# A nanobody against a betaproteobacterial serine hydrolase domain

The starting design is a nanobody that rests CDR2 and CDR3 against a mostly loop-built surface of its target, a serine hydrolase domain-containing protein from Betaproteobacteria. All structures and outcomes here are computed predictions, not measurements, and real binding may differ.

Target sequence: MDTAAHSLELRQSGPRLLQGAAGDMEVIFDVPVRSPVGMAIVAHPQPLLGGHAMHKVPHLLARALCEAGWIVARPNFRGVGRSAGAHAAGIGETEDVLALREHLVDGYPSLRLGLLGFSFGAFVQARVARALAEGGTPAWRVCLAGMPAGEVAGQRHYDTPANVPDALVVHGESDERVPLASVFEWARPRAQPVVVVPGADHFFTGRLHILRALVLSHFAG

Starting nanobody: EVQLVESGGGLVQAGGSLRLFCAASGFTFSDASFAWLRQAPGKRREWVAYIHSYGVPYYADSVRDRFTISRDNAKNTVSLQMNSLKPEDTAIYFCAATEEEEPRNIQTEEAYDHWGQGTQVTVSS

Predicted complex (target, then binder):
């Protein structure tokens, strides 16, 4: 009988293959050198646009949180890198994050879980955050950066869930991929605050230090 | 002068394997991302696989689990290992490259700034 432990044990930073919803799931872990203060999942941007776990935005956020004492998990979504399956426009990717969350909670049941996402990854994390809240196990804190909602560039449409508990929503004023107006339409029914970075484009070019500071402040509590 | 030169094409029986190579010069190879696209007779060119400058691969659904894209930064080459070949894989295969840090849709021709001449792959039934 094979009773191999499925409990995650993280002794050092680096890639791991975990059992995901579509088969093998490649996850890049950043492990702090001291006792962790919590854990976070950071979700990468659109695979169809070359998004992956080592993209500069999720990488910056993961490094910043790890330096602040967080275990950070960056999954490659299905069909990216060594992760099995094929791109599923956010539906299957939501299952990928939920599967990763189960590994994290099983391995570290006493640590709070934060959710962060950039672009497509923010859309996925909004869906995950909603699912966890409805299931009675809400994420501790959520950050949604450059999140698509409604109609966006390239004739894409996102049915982004509106009620996301404890979300920090950050958006660039000059975002040409996801218009700020679309995010305001998404935010308006529940008066969701949106933190707008003046002059910032979709990738926060030249302004990533501002995004970093906002995220660290949001997760410091 | 940027050059992409494909090689390794040829005739192979269904179920067989081929390995394509793309030799790249004229730009900083390690900063570039590469793709293979193919054009079957009478059809539009279609995306097959993409490999990011960081080495992260992406595949079209029709070739996932059969094809493997890889890069060798020391030799400035990109390769496509094609296994379990089918007659439907018959096409001219093109190597393409982009130096854009944030590419547009990687599955379209518009994402790529540089192209090779193509190499013919013929899979007999």
């Amino acid at each position: 009988m094979d009773t191999a432990a499925h409990s995650l044990e993280l002794r050092q930073s680096g890639p791991r293959l975990l059992q995901g919803a579509a088969g093998d799931m490649e996850v890049i872990f950043d492990v702090p050198v001291r006792s962790p203060v919590g854990m976070a999942i950071v979700a990468h941007p659109q695979p169809l646009l070359g998004g992956h776990a080592m993209h500069k935005v999720p990488h910056l956020l993961a490094r910043a949180l790890c330096e602040a004492g967080w275990i950070v998990a960056r999954p490659n979504f299905r069909g990216v890198g060594r992760s099995a399956g094929a791109h599923a426009a956010g539906i299957g990717e939501t299952e990928d994050v939920l599967a990763l969350r189960e590994h994290l909670v099983d391995g570290y049941p006493s640590l709070r879980l934060g959710l962060l996402g950039f672009s497509f990854g923010a859309f996925v994390q909004a869906r995950v955050a909603r699912a966890l809240a409805e299931g009675g196990t809400p994420a501790w804190r959520v950050c949604l950066a450059g999140m698509p909602a409604g109609e966006v560039a390239g004739q894409r449409h996102y049915d982004t869930p509106a009620n996301v508990p404890d979300a920090l929503v950050v958006h660039g004023e000059s975002d040409e991929r996801v218009p700020l107006a679309s995010v305001f339409e998404w935010a308006r029914p529940r008066a969701q605050p949106v933190v707008v970075v003046p002059g910032a484009d979709h990738f926060f070019t030249g302004r990533l230090h501002i995004l970093r500071a906002l995220v660290l402040s949001h997760f410091a509590g | 002068e940027v050059q992409l030169v494909e090689s390794g094409g040829g005739l192979v029986q269904a179920g067989g394997s081929l390995r394509l190579f793309c030799a790249a010069s004229g730009f900083t190879f390690s900063d570039a991302s590469f793709a293979w696209l193919r054009q079957a007779p009478g059809k539009r060119r279609e995306w097959v696989a993409y490999i990011h400058s960081y080495g992260v691969p992406y595949y079209a659904d029709s070739v996932r689990d059969r094809f493997t894209i890889s890069r060798d930064n020391a030799k400035n080459t990109v390769s496509l290992q094609m296994n379990s070949l089918k007659p439907e894989d018959t096409a001219i295969y093109f190597c393409a490259a982009t130096e854009e840090e944030e590419p547009r849709n990687i599955q379209t021709e518009e994402a790529y700034d540089h192209w090779g001449q193509g190499t013919q792959v013929t899979v007999s039934s």

Residues are numbered sequentially along each chain, not by an antibody scheme. In CDR2, the binder's H52, Y54 and V56 gather around target H52. Binder P57 lies against target G81, their backbones hydrogen-bonded, while Y58 contacts target P47, G50 and V80. In CDR3, E101 and E102 form salt bridges with target K56, and I106 and Q107 meet target L48. This design is the first reference against which mutants are compared.

## 1. R104Y

The CDR3 mutant R104Y is predicted to bind more weakly. The arginine only grazes target L48 and L49, and the mutant cannot be placed reliably on the target, so the contacts leave the loss unexplained.

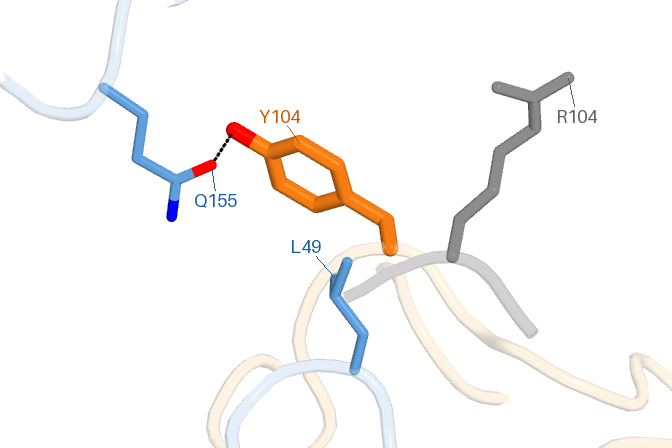
R104Y, with the old side chain in gray, the new one in orange, and target L49 and Q155 in blue. Dashes in these pictures mark polar contacts in a single prediction; the text counts only contacts that most of the models share.

## 2. P57T and Q107T

Combining P57T in CDR2 with Q107T in CDR3 is expected to give a much weaker binder. In the reference, P57 sits against target G81 and Q107 against target L48. The mutant has no dependable binding mode, and this comparison cannot divide the blame between the mutations.

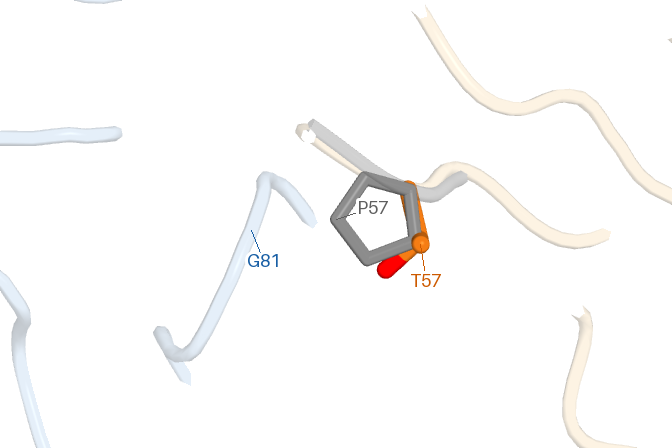
P57T beside target G81.

## 3. Y58F

Y58F, in CDR2, leaves predicted binding essentially unchanged, and the reference keeps its tyrosine. Phenylalanine preserves the packing against target P47, G50 and V80 but lacks the hydrogen bonds to the backbone of target G50 and G51. Binder E102 also stops packing against target H55. The ring seems to matter more than the hydroxyl, whose bonds may only repay the cost of leaving water.

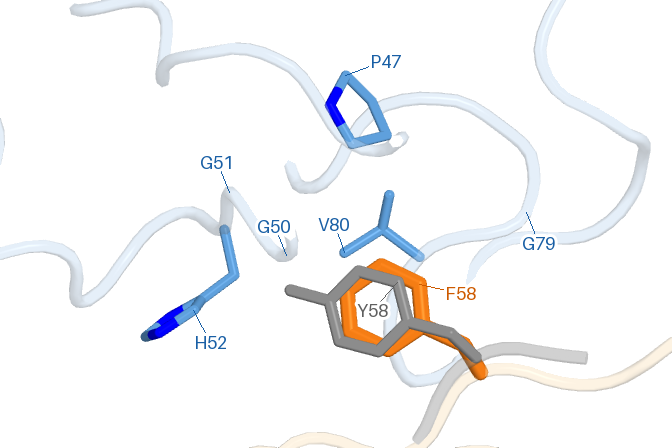
Y58F among target P47, G50, G51, H52, G79 and V80.

## 4. P57Y

With P57Y, the nanobody is predicted to bind far more weakly. Proline fits against target G81 where the two backbones pair, whereas the mutant yields no trustworthy complex. A bulky ring may not suit so close an approach, or CDR2 may need proline's rigidity.

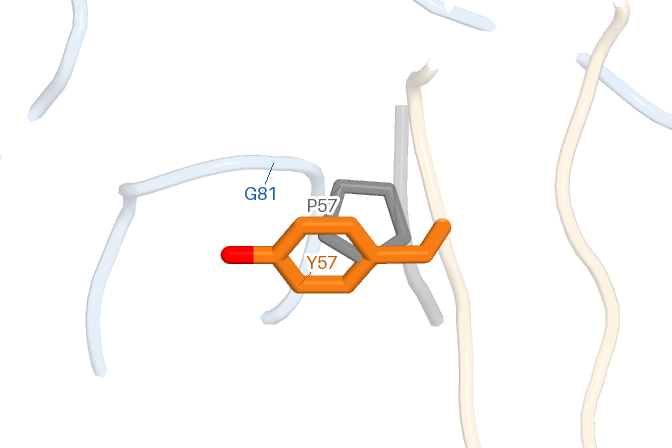
P57Y next to target G81.

## 5. Y59P

Y59P, in CDR2, is expected to make a much stronger binder and becomes the reference. The tyrosine has no persistent target contact, and the proline merely brushes target G79.

The larger changes are nearby. Binder Y58 gains packing against target L48 and G79, giving up its packing against target G50 and its hydrogen bonds to G50 and G51. Framework R64 gains a hydrogen bond to the backbone of target G79. Because proline restricts backbone rotation, it plausibly helps by positioning its neighbours.

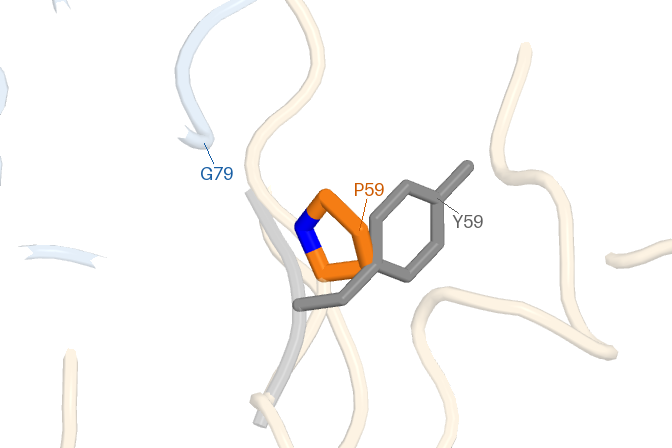
Y59P near target G79.

## 6. Y58F

In the presence of P59, Y58F is predicted to bind more tightly, and it is carried forward. Both rings contact target P47, L48, G79 and V80. The tyrosine in this background has already lost its hydrogen bonds to the target, so removing the hydroxyl probably avoids burying an unpaired polar group. A mutation that is neutral in one setting can thus help in another.

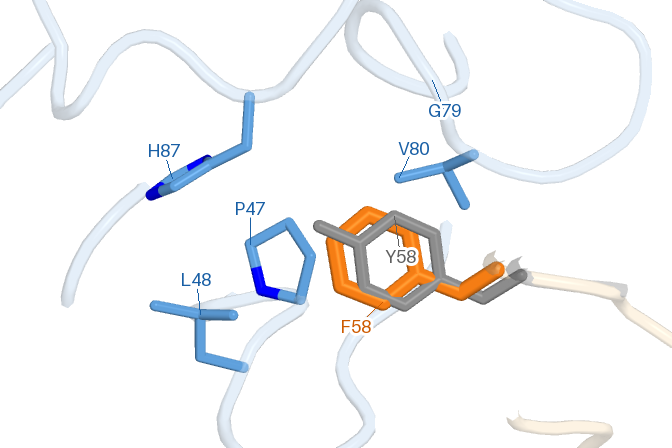
Y58F with target P47, L48, G79, V80 and H87.

## 7. P57T

On its own, P57T is expected to produce a far weaker binder. Threonine keeps the backbone hydrogen bond with target G81 but loses the packing there. Binder R64 also loses its packing against target G85, and E102 its salt bridge with target K56. The backbone bond appears insufficient without the fit and stiffness of the proline ring.

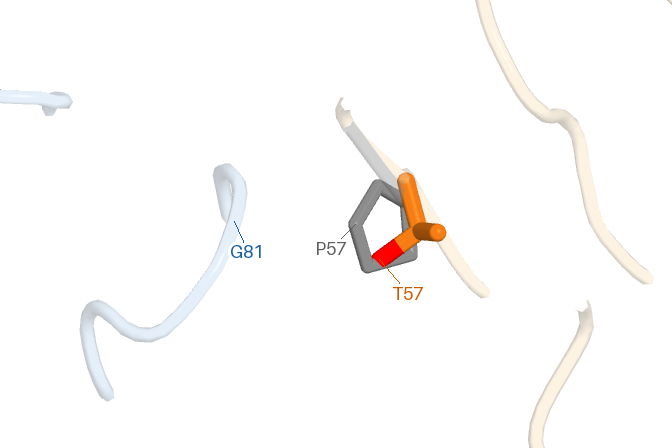
P57T alongside target G81.

## 8. I106M

The I106M mutant, altered in CDR3, is predicted to bind much more weakly. Isoleucine lies against target L48 and shares a backbone hydrogen bond with it; with methionine, the nanobody's placement is uncertain. Both side chains are hydrophobic, so isoleucine's compact, branched shape may be what supports this pairing.

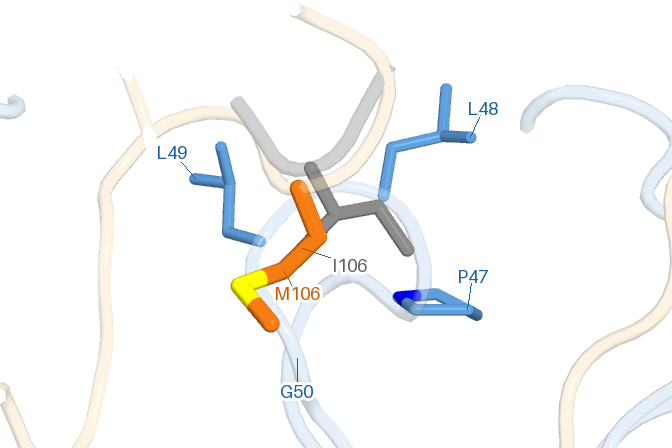
I106M overlaid on the reference pose, with target P47, L48, L49 and G50.

## 9. F58R and E102Y

F58R in CDR2 and E102Y in CDR3 together are expected to make a much weaker binder. In the reference, F58 occupies a largely nonpolar patch, while E102 contacts target H55, R177 and F203 and pairs with the charge of target K56. No reliable arrangement emerges for the mutant. Putting a charge on the nonpolar patch or removing one from the salt bridge could each be responsible.

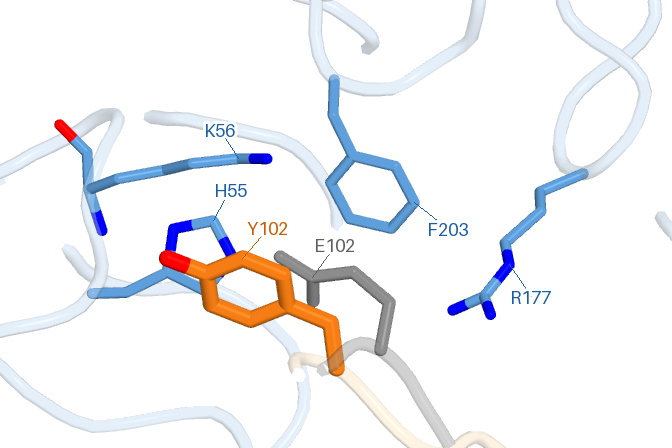
E102Y superimposed on the reference pose, with target H55, K56, R177 and F203.

## 10. E101Y

E101Y, in CDR3, is predicted to bind far more weakly. Glutamate's salt bridge with target K56 gives way to tyrosine packing against target H55 and K56, plus a hydrogen bond to the latter's backbone. Binder E102 also loses its packing against target H55. The new contacts apparently cannot replace the pairing of opposite charges.

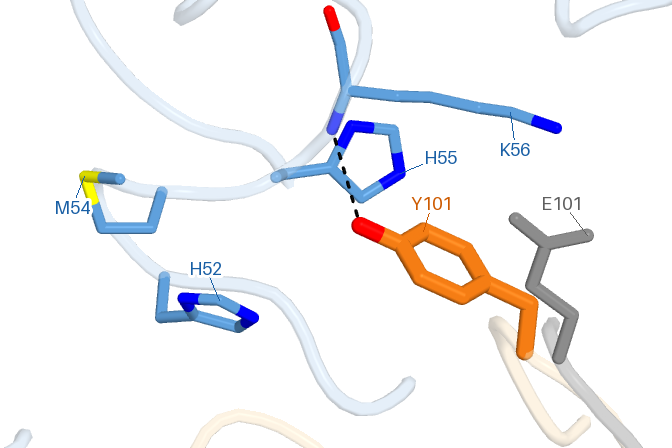
E101Y with target H52, M54, H55 and K56.

## 11. Y50F and Y54A

The CDR2 double mutant carrying Y50F and Y54A is expected to be a stronger binder, and it becomes the reference. Both positions loosen their contacts. Y50 rests against target G50, which F50 only skims; Y54 lies against target H52 and M54, while A54 just reaches H52.

Elsewhere, binder F58 trades target L48 and G79 for G50. In the framework, D61 gains packing against target G85, and R64 exchanges a hydrogen bond to the backbone of target G85 for one to S83. The smaller side chains may let the nanobody settle more favorably, although neither mutation can be credited alone.

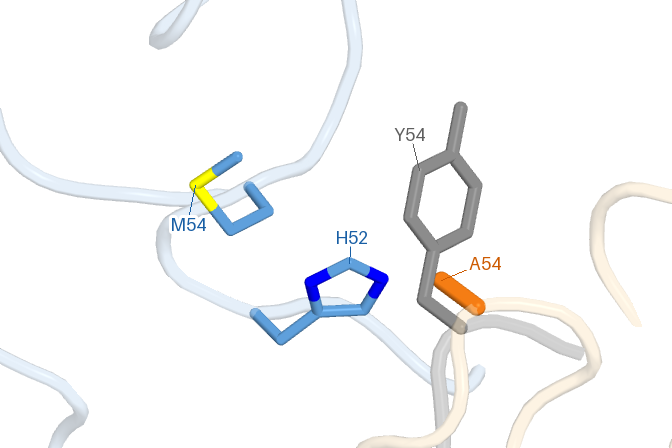
Y54A beside target H52 and M54.

## 12. E102M

With E102M in CDR3, the design is predicted to bind much more weakly. In the current reference, E102 contacts target L49 and F203 and forms a salt bridge with target R177. Methionine retains only the L49 contact, and the nanobody shifts. Binder E101 loses its salt bridge with target K56, while P103 and N105 lose their packing against target L49 and L48, respectively. This suggests that the carboxylate anchors much of the loop.

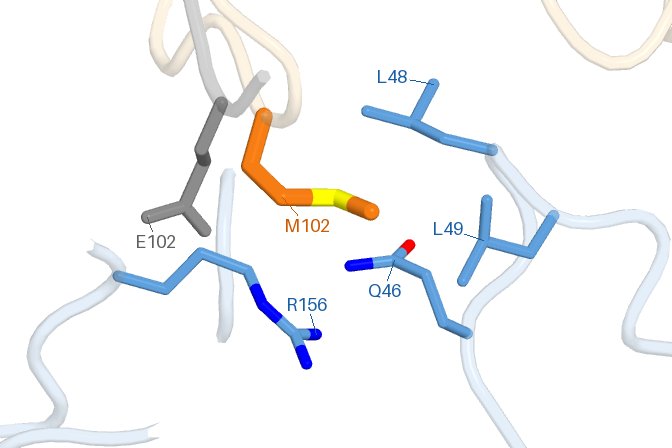
E102M with the reference binder laid onto the mutant's pose, near target Q46, L48, L49 and R156.

## 13. R104S

R104S is expected to yield a far weaker binder. Arginine makes only glancing contact with target L48 and L49, and serine makes none that persists, a difference too small to explain the result. Taken with R104Y, it hints that arginine supports the shape or charge balance of CDR3.

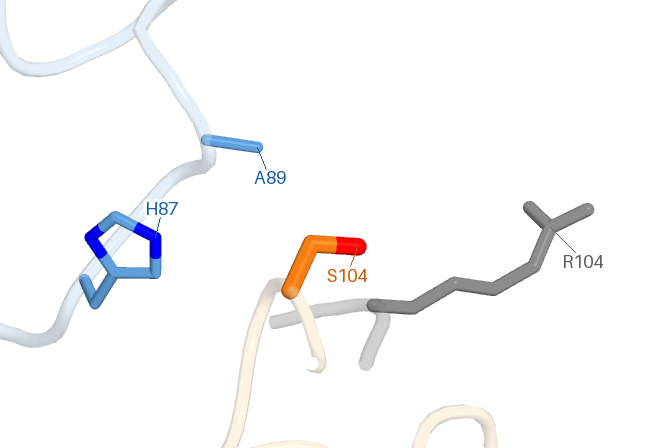
R104S with the reference binder overlaid on the mutant's pose, showing target H87 and A89.

## 14. P59Y

The reversion P59Y is predicted to bind much more weakly. Proline lightly touches target G79 and G81, and tyrosine just G79. Although binder R64 gains packing against target G79, D61 loses its packing against target G85 and A86, as does N105 against target L48. Proline again appears to act through the placement of other residues.

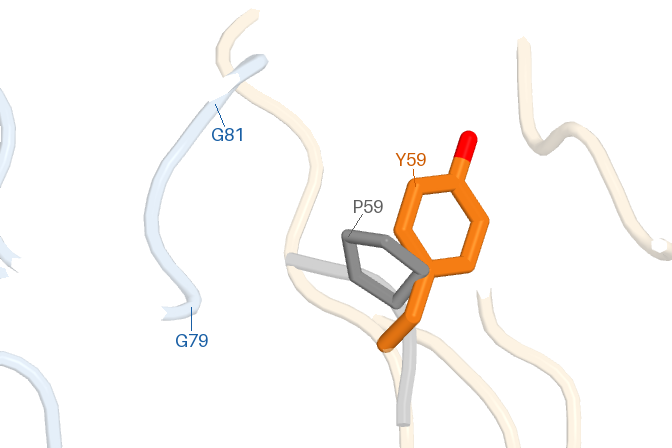
P59Y near target G79 and G81.

## The resulting design and what the target favors

The best design is mutant 11, which carries Y50F, Y54A, Y58F and Y59P and is predicted to bind far more tightly than the starting nanobody.

Final sequence: EVQLVESGGGLVQAGGSLRLFCAASGFTFSDASFAWLRQAPGKRREWVAFIHSAGVPFPADSVRDRFTISRDNAKNTVSLQMNSLKPEDTAIYFCAATEEEEPRNIQTEEAYDHWGQGTQVTVSS

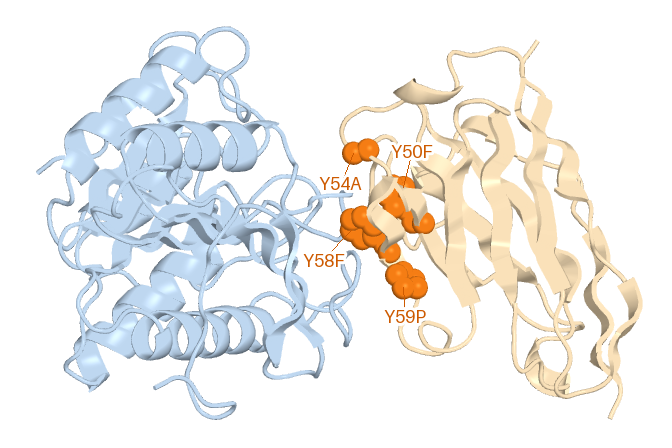
The whole final complex, with the target in pale blue, the binder in pale orange, and side chains that differ from the start as orange spheres.

In CDR2, the predictions favor an aromatic ring between two prolines. P57 pairs with target G81, F58 covers target P47, G50 and V80, and P59 probably holds the segment in shape. Binder H52 and V56 meet target H52, while framework D61 and R64 extend the interface along target S83 to A86. The smaller F50 and A54 are favored as a pair.

In CDR3, the predictions favor acidic side chains at 101 and 102, facing target K56 and R177, and branched, hydrophobic I106 against target L48, with P103, N105 and Q107 adding contacts to target L48 and L49. They argue against exchanging either glutamate for a large neutral residue, replacing either CDR2 proline, substituting flexible methionine for I106, or treating R104 as dispensable because it makes so little contact.